A helical minibinder against the translation factor SUI1

A binder for the eukaryotic protein translation factor SUI1 homolog faces a chemically mixed site. Leucine and valine side chains lie on exposed strands among polar groups, with arginines toward one side and carboxylates toward the other, so covering the surface means displacing water from very different neighbors. The structures and binding effects described here are all computed, and only experiments could confirm them.

Target sequence: MSDLDIQIPTAFDPFAEANAGEAGAAAGSKDYVHVRIQQRNGRKSLTTVQGLKKEFSYSKILKDLKKEFCCNGTVVQDPELGQVIQLQGDQRKNVSNFLVQAGIVKKEHIKIHGF

Starting binder: GNEGRRRGRAILRRLERVLRETDRKARRSRRPENEQDFRDLRADLRRARRDARRWLREYAGRDPGYDERAIRAMTWTILTLETELMWLN

In silico complex, binder last:
């Protein structure tokens, strides 16, 4: 078989349960804000926000999100993923609504994963 | 190629650091109710390390598209585990 069809083992993704529903093509778009849920072995979940424009203050946005949702949170700077906001719990609907209503992201430019 | 292997080795170093920090934090914890959470986190970190080592051995550098997808998946995994450690006391 060609090298273009290299099989990825099905057991390689240890977060497959939390990543179910990521079968869309939107994961590669740089124009989108991606809202994801991560959950491990039935443990508590966390919500991640990736792709906010860099001119926004992620720390200020995080402060507002933590206050609004009464949850733990952090901004992480990652060499592969850039700046990512993480929130305790399944905040996907809450954060998406907040970002749209605050005018930070247009509704059509948010991708919510894991639904 | 060589870039995918380099990025994968960086992930392994990051996993090793988080494993050491998990062990250190678990030793300092005064909360017996958190002992299982530390054990679960350590087990997940060890699994992620094994999966990254397997990927480096068997797949890294063979296909740029697969390298990118694998690196992204492993990065999301370690980011999640780092954050869970950060919030665990």
């Amino acid at each position: 078989m060609s090298d273009l069809d290299i099989q990825i083992p099905t057991a390689f993704d240890p977060f497959a349960e939390a990543n179910a529903g990521e079968a869309g093509a939107a994961a590669g778009s740089k124009d989108y804000v991606h809202v994801r849920i991560q959950q491990r072995n039935g443990r508590k979940s966390l919500t991640t926000v990736q792709g906010l424009k860099k001119e926004f203050s992620y720390s200020k946005i995080l402060k507002d999100l933590k206050k609004e949702f009464c949850c733990n949170g952090t901004v992480v700077q990652d060499p592969e993923l850039g700046q990512v906001i993480q929130l305790q719990g399944d905040q996907r609907k809450n954060v998406s609504n907040f970002l749209v209503q605050a005018g930070i992201v247009k509704k059509e430019h948010i991708k919510i994963h894991g639904f | 190629g060589n870039e995918g292997r380099r990025r994968g080795r960086a992930i392994l170093r990051r996993l090793e650091r988080v494993l050491r920090e998990t062990d250190r934090k678990a030793r300092r914890s005064r909360r017996p109710e958190n002992e299982q959470d530390f054990r679960d986190l350590r087990a997940d970190l060890r699994r992620a390390r094994r999966d990254a080592r397997r990927w480096l051995r068997e797949y890294a550098g063979r296909d740029p598209g697969y390298d990118e997808r694998a690196i992204r998946a492993m990065t999301w995994t370690i980011l999640t585990l780092e954050t869970e450690l950060m919030w665990l006391n």

The binder lays its third helix across the strands. Its first helix meets the target's acidic D78 and E80, and its second the target's basic R40 and R43. Each design below makes one substitution in the incumbent, the best binder so far.

Y59→M, in the second helix, is predicted to be tolerated, and the starting binder remains the incumbent. The tyrosine rests against target P9, whereas methionine finds no lasting partner. The pose shifts, bringing binder W76 against target F15 and separating binder D40 from target R43, changes that may offset each other.

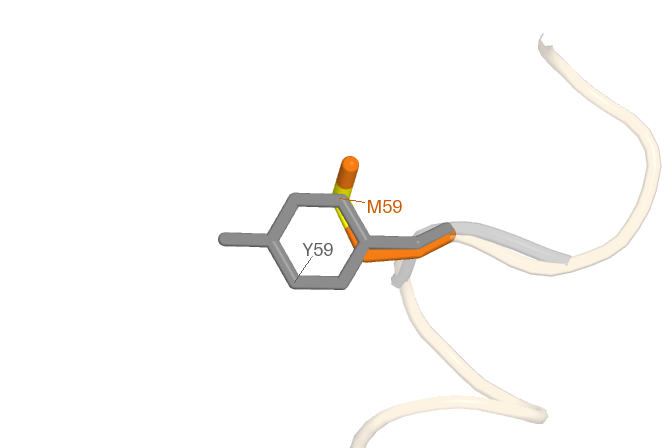
Y59→M, with the old binder laid onto the new pose, the old side chain gray and the new orange; target residues, blue in other close-ups, are too distant to appear. Only one of the repeated predictions is pictured each time, with dashes for its possible hydrogen bonds; the text counts only contacts that most of the models share.

T75→K, in the third helix, gives a predicted loss. Threonine lies against target E80 and L81. Lysine might seem a good partner for the glutamate, but the variant cannot be placed reliably, so a poor fit of the longer side chain is only a conjecture.

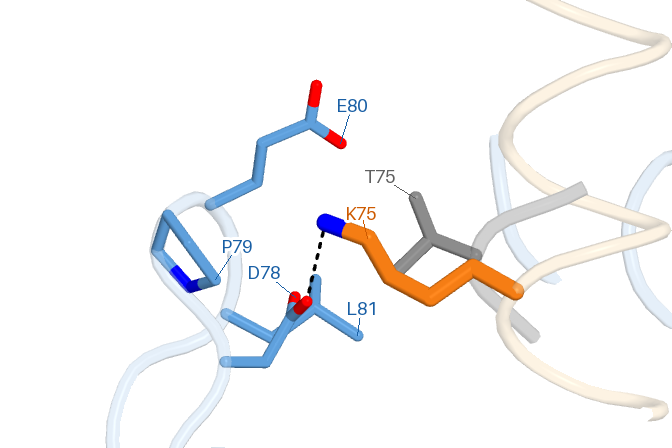
T75→K beside target D78, P79, E80 and L81.

With R7→L in the first helix, predicted affinity decreases sharply. Arginine forms a salt bridge with target E80, which leucine cannot do. No dependable binding arrangement emerges, suggesting that this polar link helps position the binder.

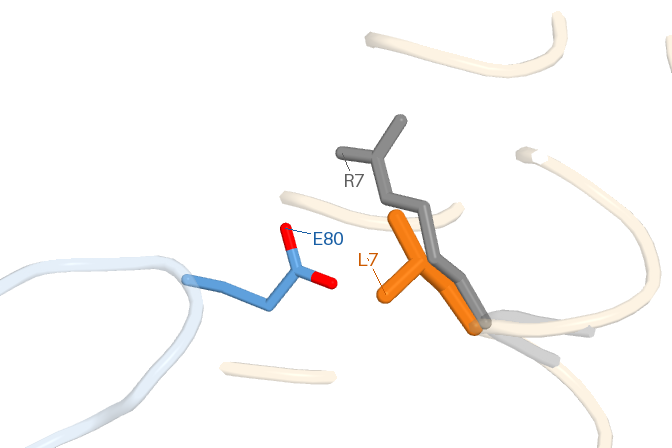
R7→L near target E80, with the variant laid onto the earlier design's pose.

W87→M, near the end of the third helix, scores far below the incumbent. The indole covers target N72, G73, L87 and Q88. The methionine variant's pose is uncertain, but a narrow, flexible chain probably cannot replace so broad a surface.

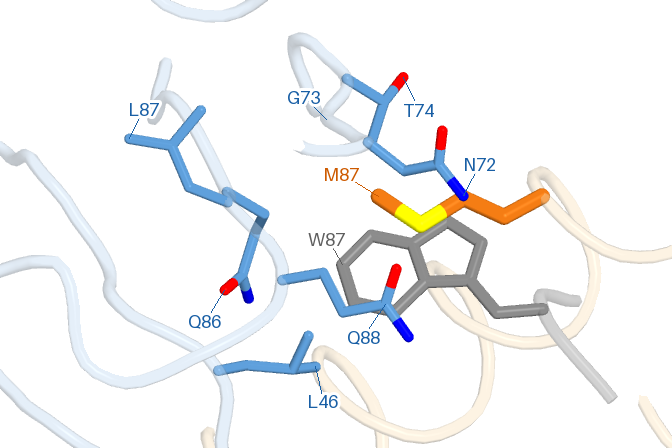
W87→M among target L46, N72, G73, T74, Q86, L87 and Q88.

The design carrying R14→Y in the first helix is predicted to bind worse. It gives up a salt bridge with target D78 and has no well-defined pose. The missing positive charge is a likely cause.

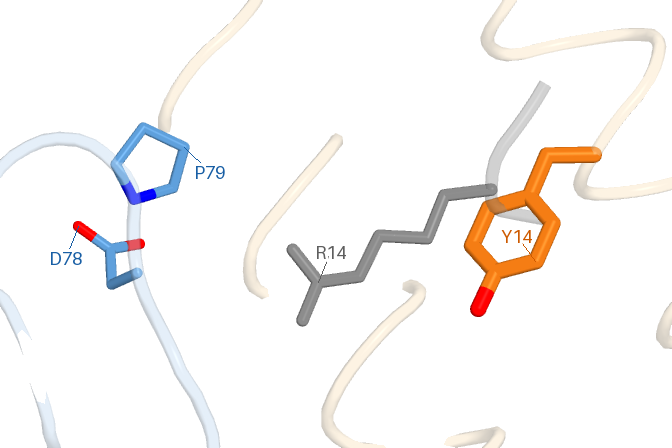
R14→Y next to target D78 and P79.

W76→Y, in the third helix, brings a predicted gain and is carried forward. Tryptophan lies against target R36, T48, Q50, L81 and V84. Tyrosine still packs against R36, T48 and L81, and adds hydrogen bonds to R36 and Q50. A ring bearing a hydroxyl appears well matched to this partly polar patch.

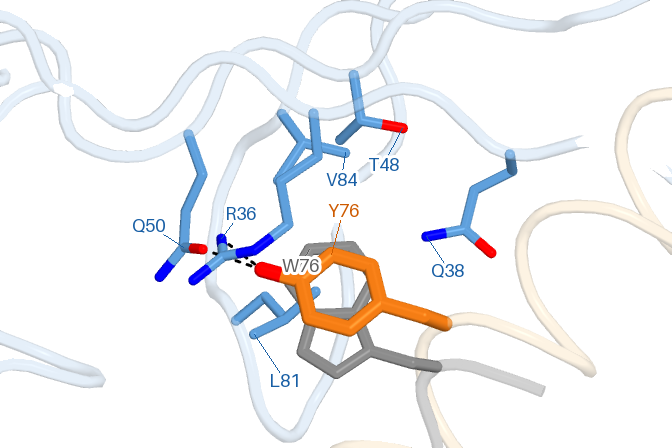
W76→Y with target R36, Q38, T48, Q50, L81 and V84.

Predicted affinity increases with R72→L, one turn earlier, and this design becomes the incumbent. The arginine sits close to target R36, a charge of the same sign. Leucine only grazes target L81, so relief of repulsion is a likelier explanation than new packing. A backbone hydrogen bond also appears between binder L79 and target Q86.

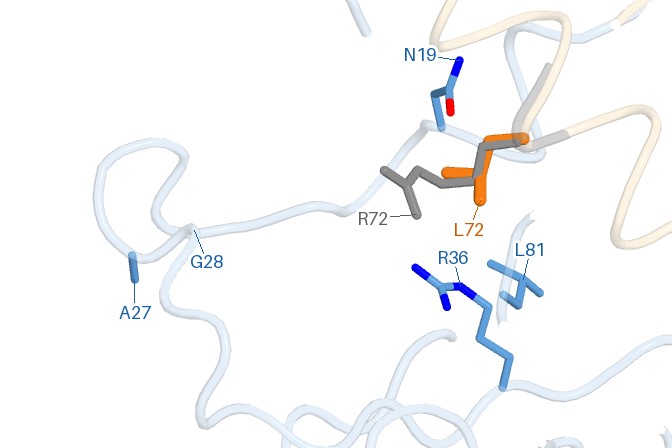
R72→L near target N19, A27, G28, R36 and L81.

L45→A, in the second helix, is predicted to be advantageous and is kept. Neither side chain has a persistent contact with the target, and binder L81 loses its packing against target R40. The contacts do not explain this result.

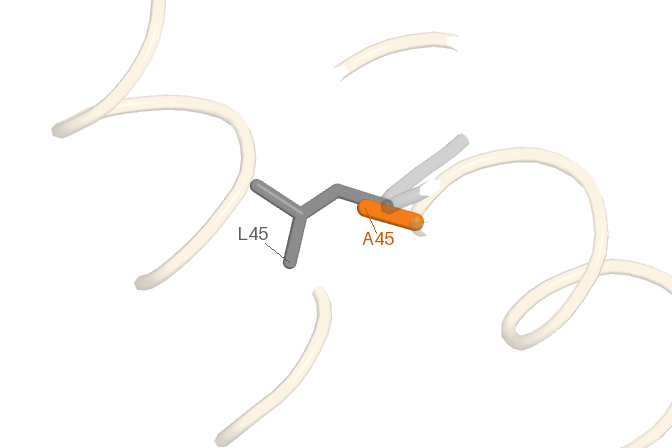
L45→A, with no target residue near enough to be drawn.

The neighboring substitution D44→L scores below the incumbent. Aspartate forms salt bridges with target R40 and R43, while leucine retains only the packing against R40. Charge pairing seems to matter here, and a new bridge from binder D37 to target K44 apparently does not compensate.

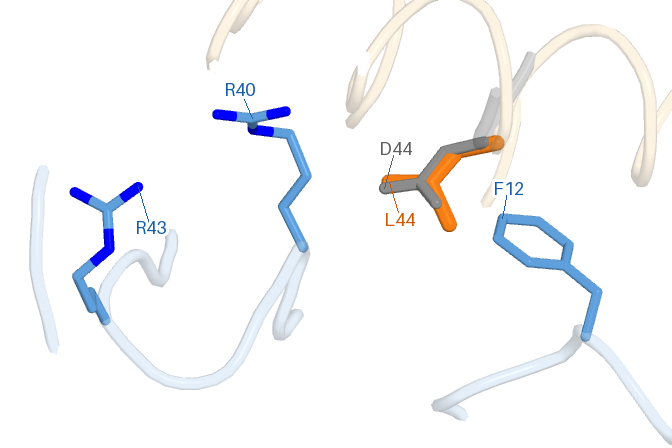
D44→L with target F12, R40 and R43.

T83→I, in the third helix, is predicted to be damaging. Threonine touches target L46 and Q86 and hydrogen-bonds to the latter. Isoleucine, also branched but without a hydroxyl, simply rests against target T74 and Q86. The lost hydrogen bond is a plausible cause, although packing also rearranges elsewhere in the interface.

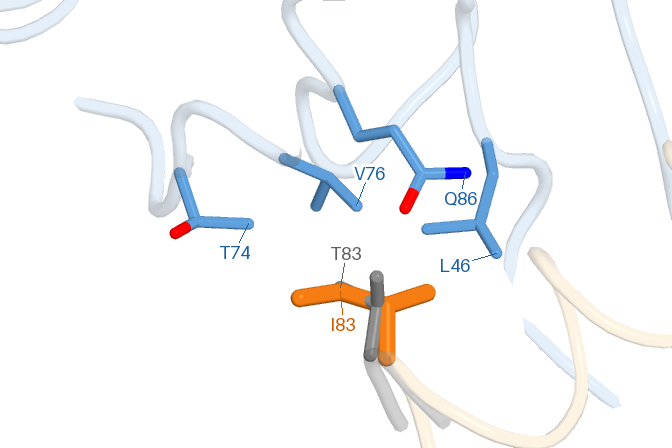
T83→I among target L46, T74, V76 and Q86.

Y76→E, in the same helix, produces a large predicted loss. Glutamate makes a salt bridge with target R36 but forfeits the tyrosine's hydrogen bond to target Q50 and its packing against Q38, T48 and L81. Binder E84 and W87 also lose some packing. A complementary charge seems a poor exchange for a ring that spans the patch.

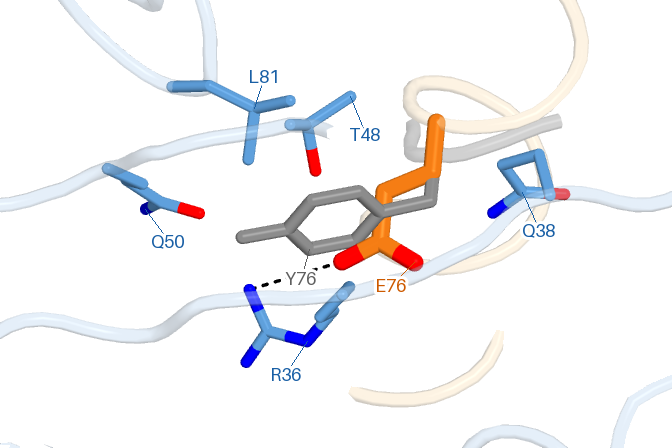
Y76→E with target R36, Q38, T48, Q50 and L81.

With T75→Y at the adjacent position, the design is predicted to bind far worse. Tyrosine gains a hydrogen bond to target E80, but the threonine's contact with target L81 disappears, as does that between binder I71 and target E80. Together with the lysine result, this suggests that the position has little room for a large side chain.

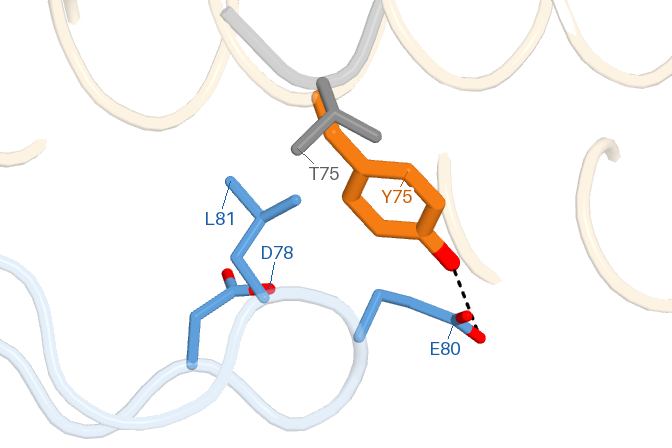
T75→Y beside target D78, E80 and L81.

Predicted affinity decreases with D51→H in the second helix. In the incumbent this aspartate has no consistent target partner, and histidine merely brushes target F12. These contacts offer no clear reason for the difference.

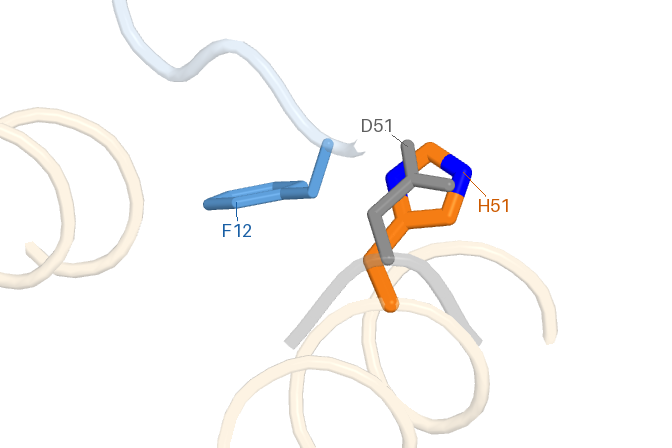
D51→H near target F12.

Y76→W, which restores the starting residue in the third helix, scores below the incumbent. The indole again covers target R36, T48, Q50, L81 and V84, without the tyrosine's hydrogen bonds. The pose shifts, altering the packing of binder L79, T80 and M86. The predicted preference for tyrosine therefore persists with L72 and A45 present in the binder.

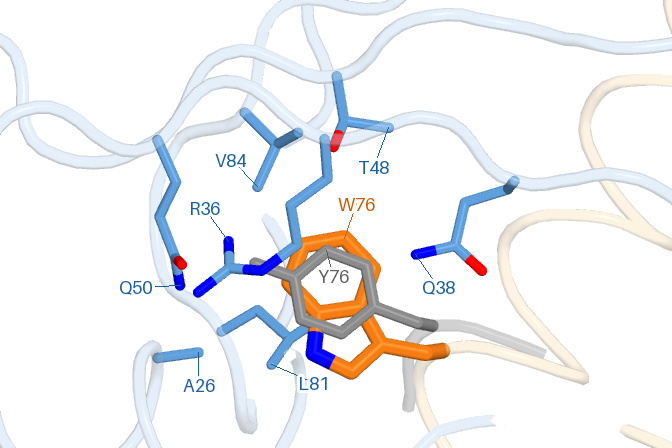
Y76→W with target A26, R36, Q38, T48, Q50, L81 and V84.

R7→H, in the first helix, results in a predicted loss. Histidine still touches target E80, but a hydrogen bond replaces the salt bridge, and binder T75 loses contact with the same glutamate. Histidine is shorter than arginine and mostly neutral, so this result and the leucine result both point to a need for charge and reach.

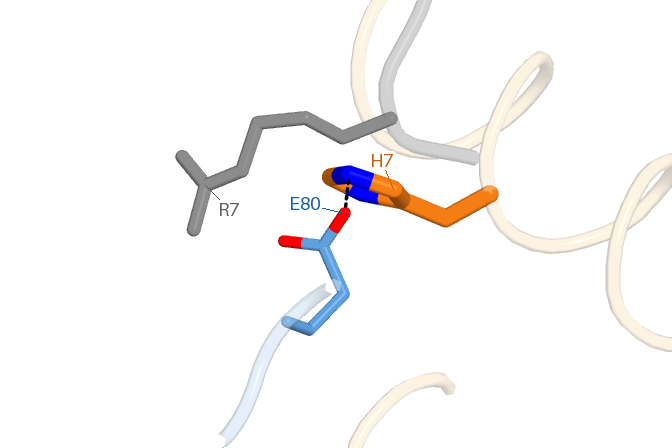
R7→H next to target E80.

E84→D, in the third helix, leaves predicted affinity about unchanged and is not carried forward. Aspartate keeps the salt bridge with target R40 but loses the packing against target R40 and L46, while binder Y76 parts from target T48. New hydrogen bonds, from binder D44 to target N41 and binder T80 to target R40, may make up the difference.

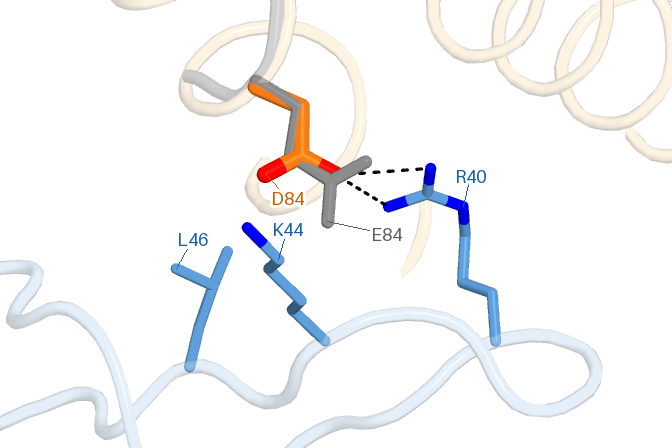
E84→D with target R40, K44 and L46.

The best design overall combines W76→Y, R72→L and L45→A, and is predicted to bind far better than the start, with a confidently modelled interface.

Final binder: GNEGRRRGRAILRRLERVLRETDRKARRSRRPENEQDFRDLRADARRARRDARRWLREYAGRDPGYDERAILAMTYTILTLETELMWLN

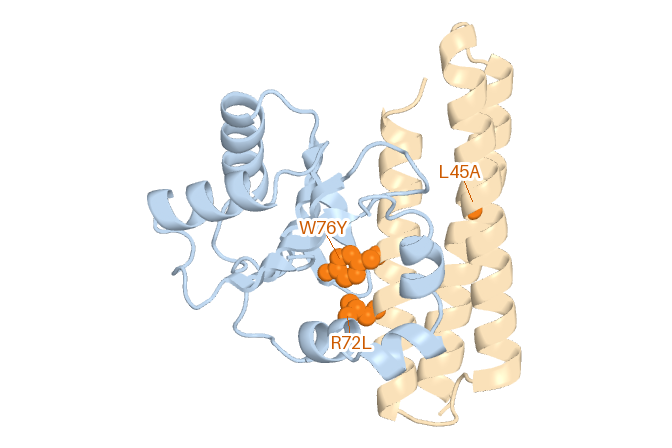
The final complex, with the target pale blue, the binder pale orange and the substituted side chains A45, L72 and Y76 as orange spheres.

Against this target, the predictions favor a helix that carries aromatic and compact side chains across the strands. Binder position 76 is best served by tyrosine, which both packs and hydrogen-bonds around target R36 and Q50, and position 87 by a broad tryptophan over target N72 to T74, L87 and Q88. Threonine suits position 75, probably for its size, and position 83, probably for its hydrogen bond to target Q86. Alanine is preferred to leucine at position 45, for reasons the interface does not reveal.

Around this core, the predictions favor complementary charges: binder R7 and R14 facing target E80 and D78, and binder D44 facing target R40 and R43, with either glutamate or aspartate at position 84. They disfavor arginine at position 72 near target R36, bulk at 75, neutral replacements at 7, 14 and 44, and trading the rings at 76 and 87 for smaller, nonaromatic side chains.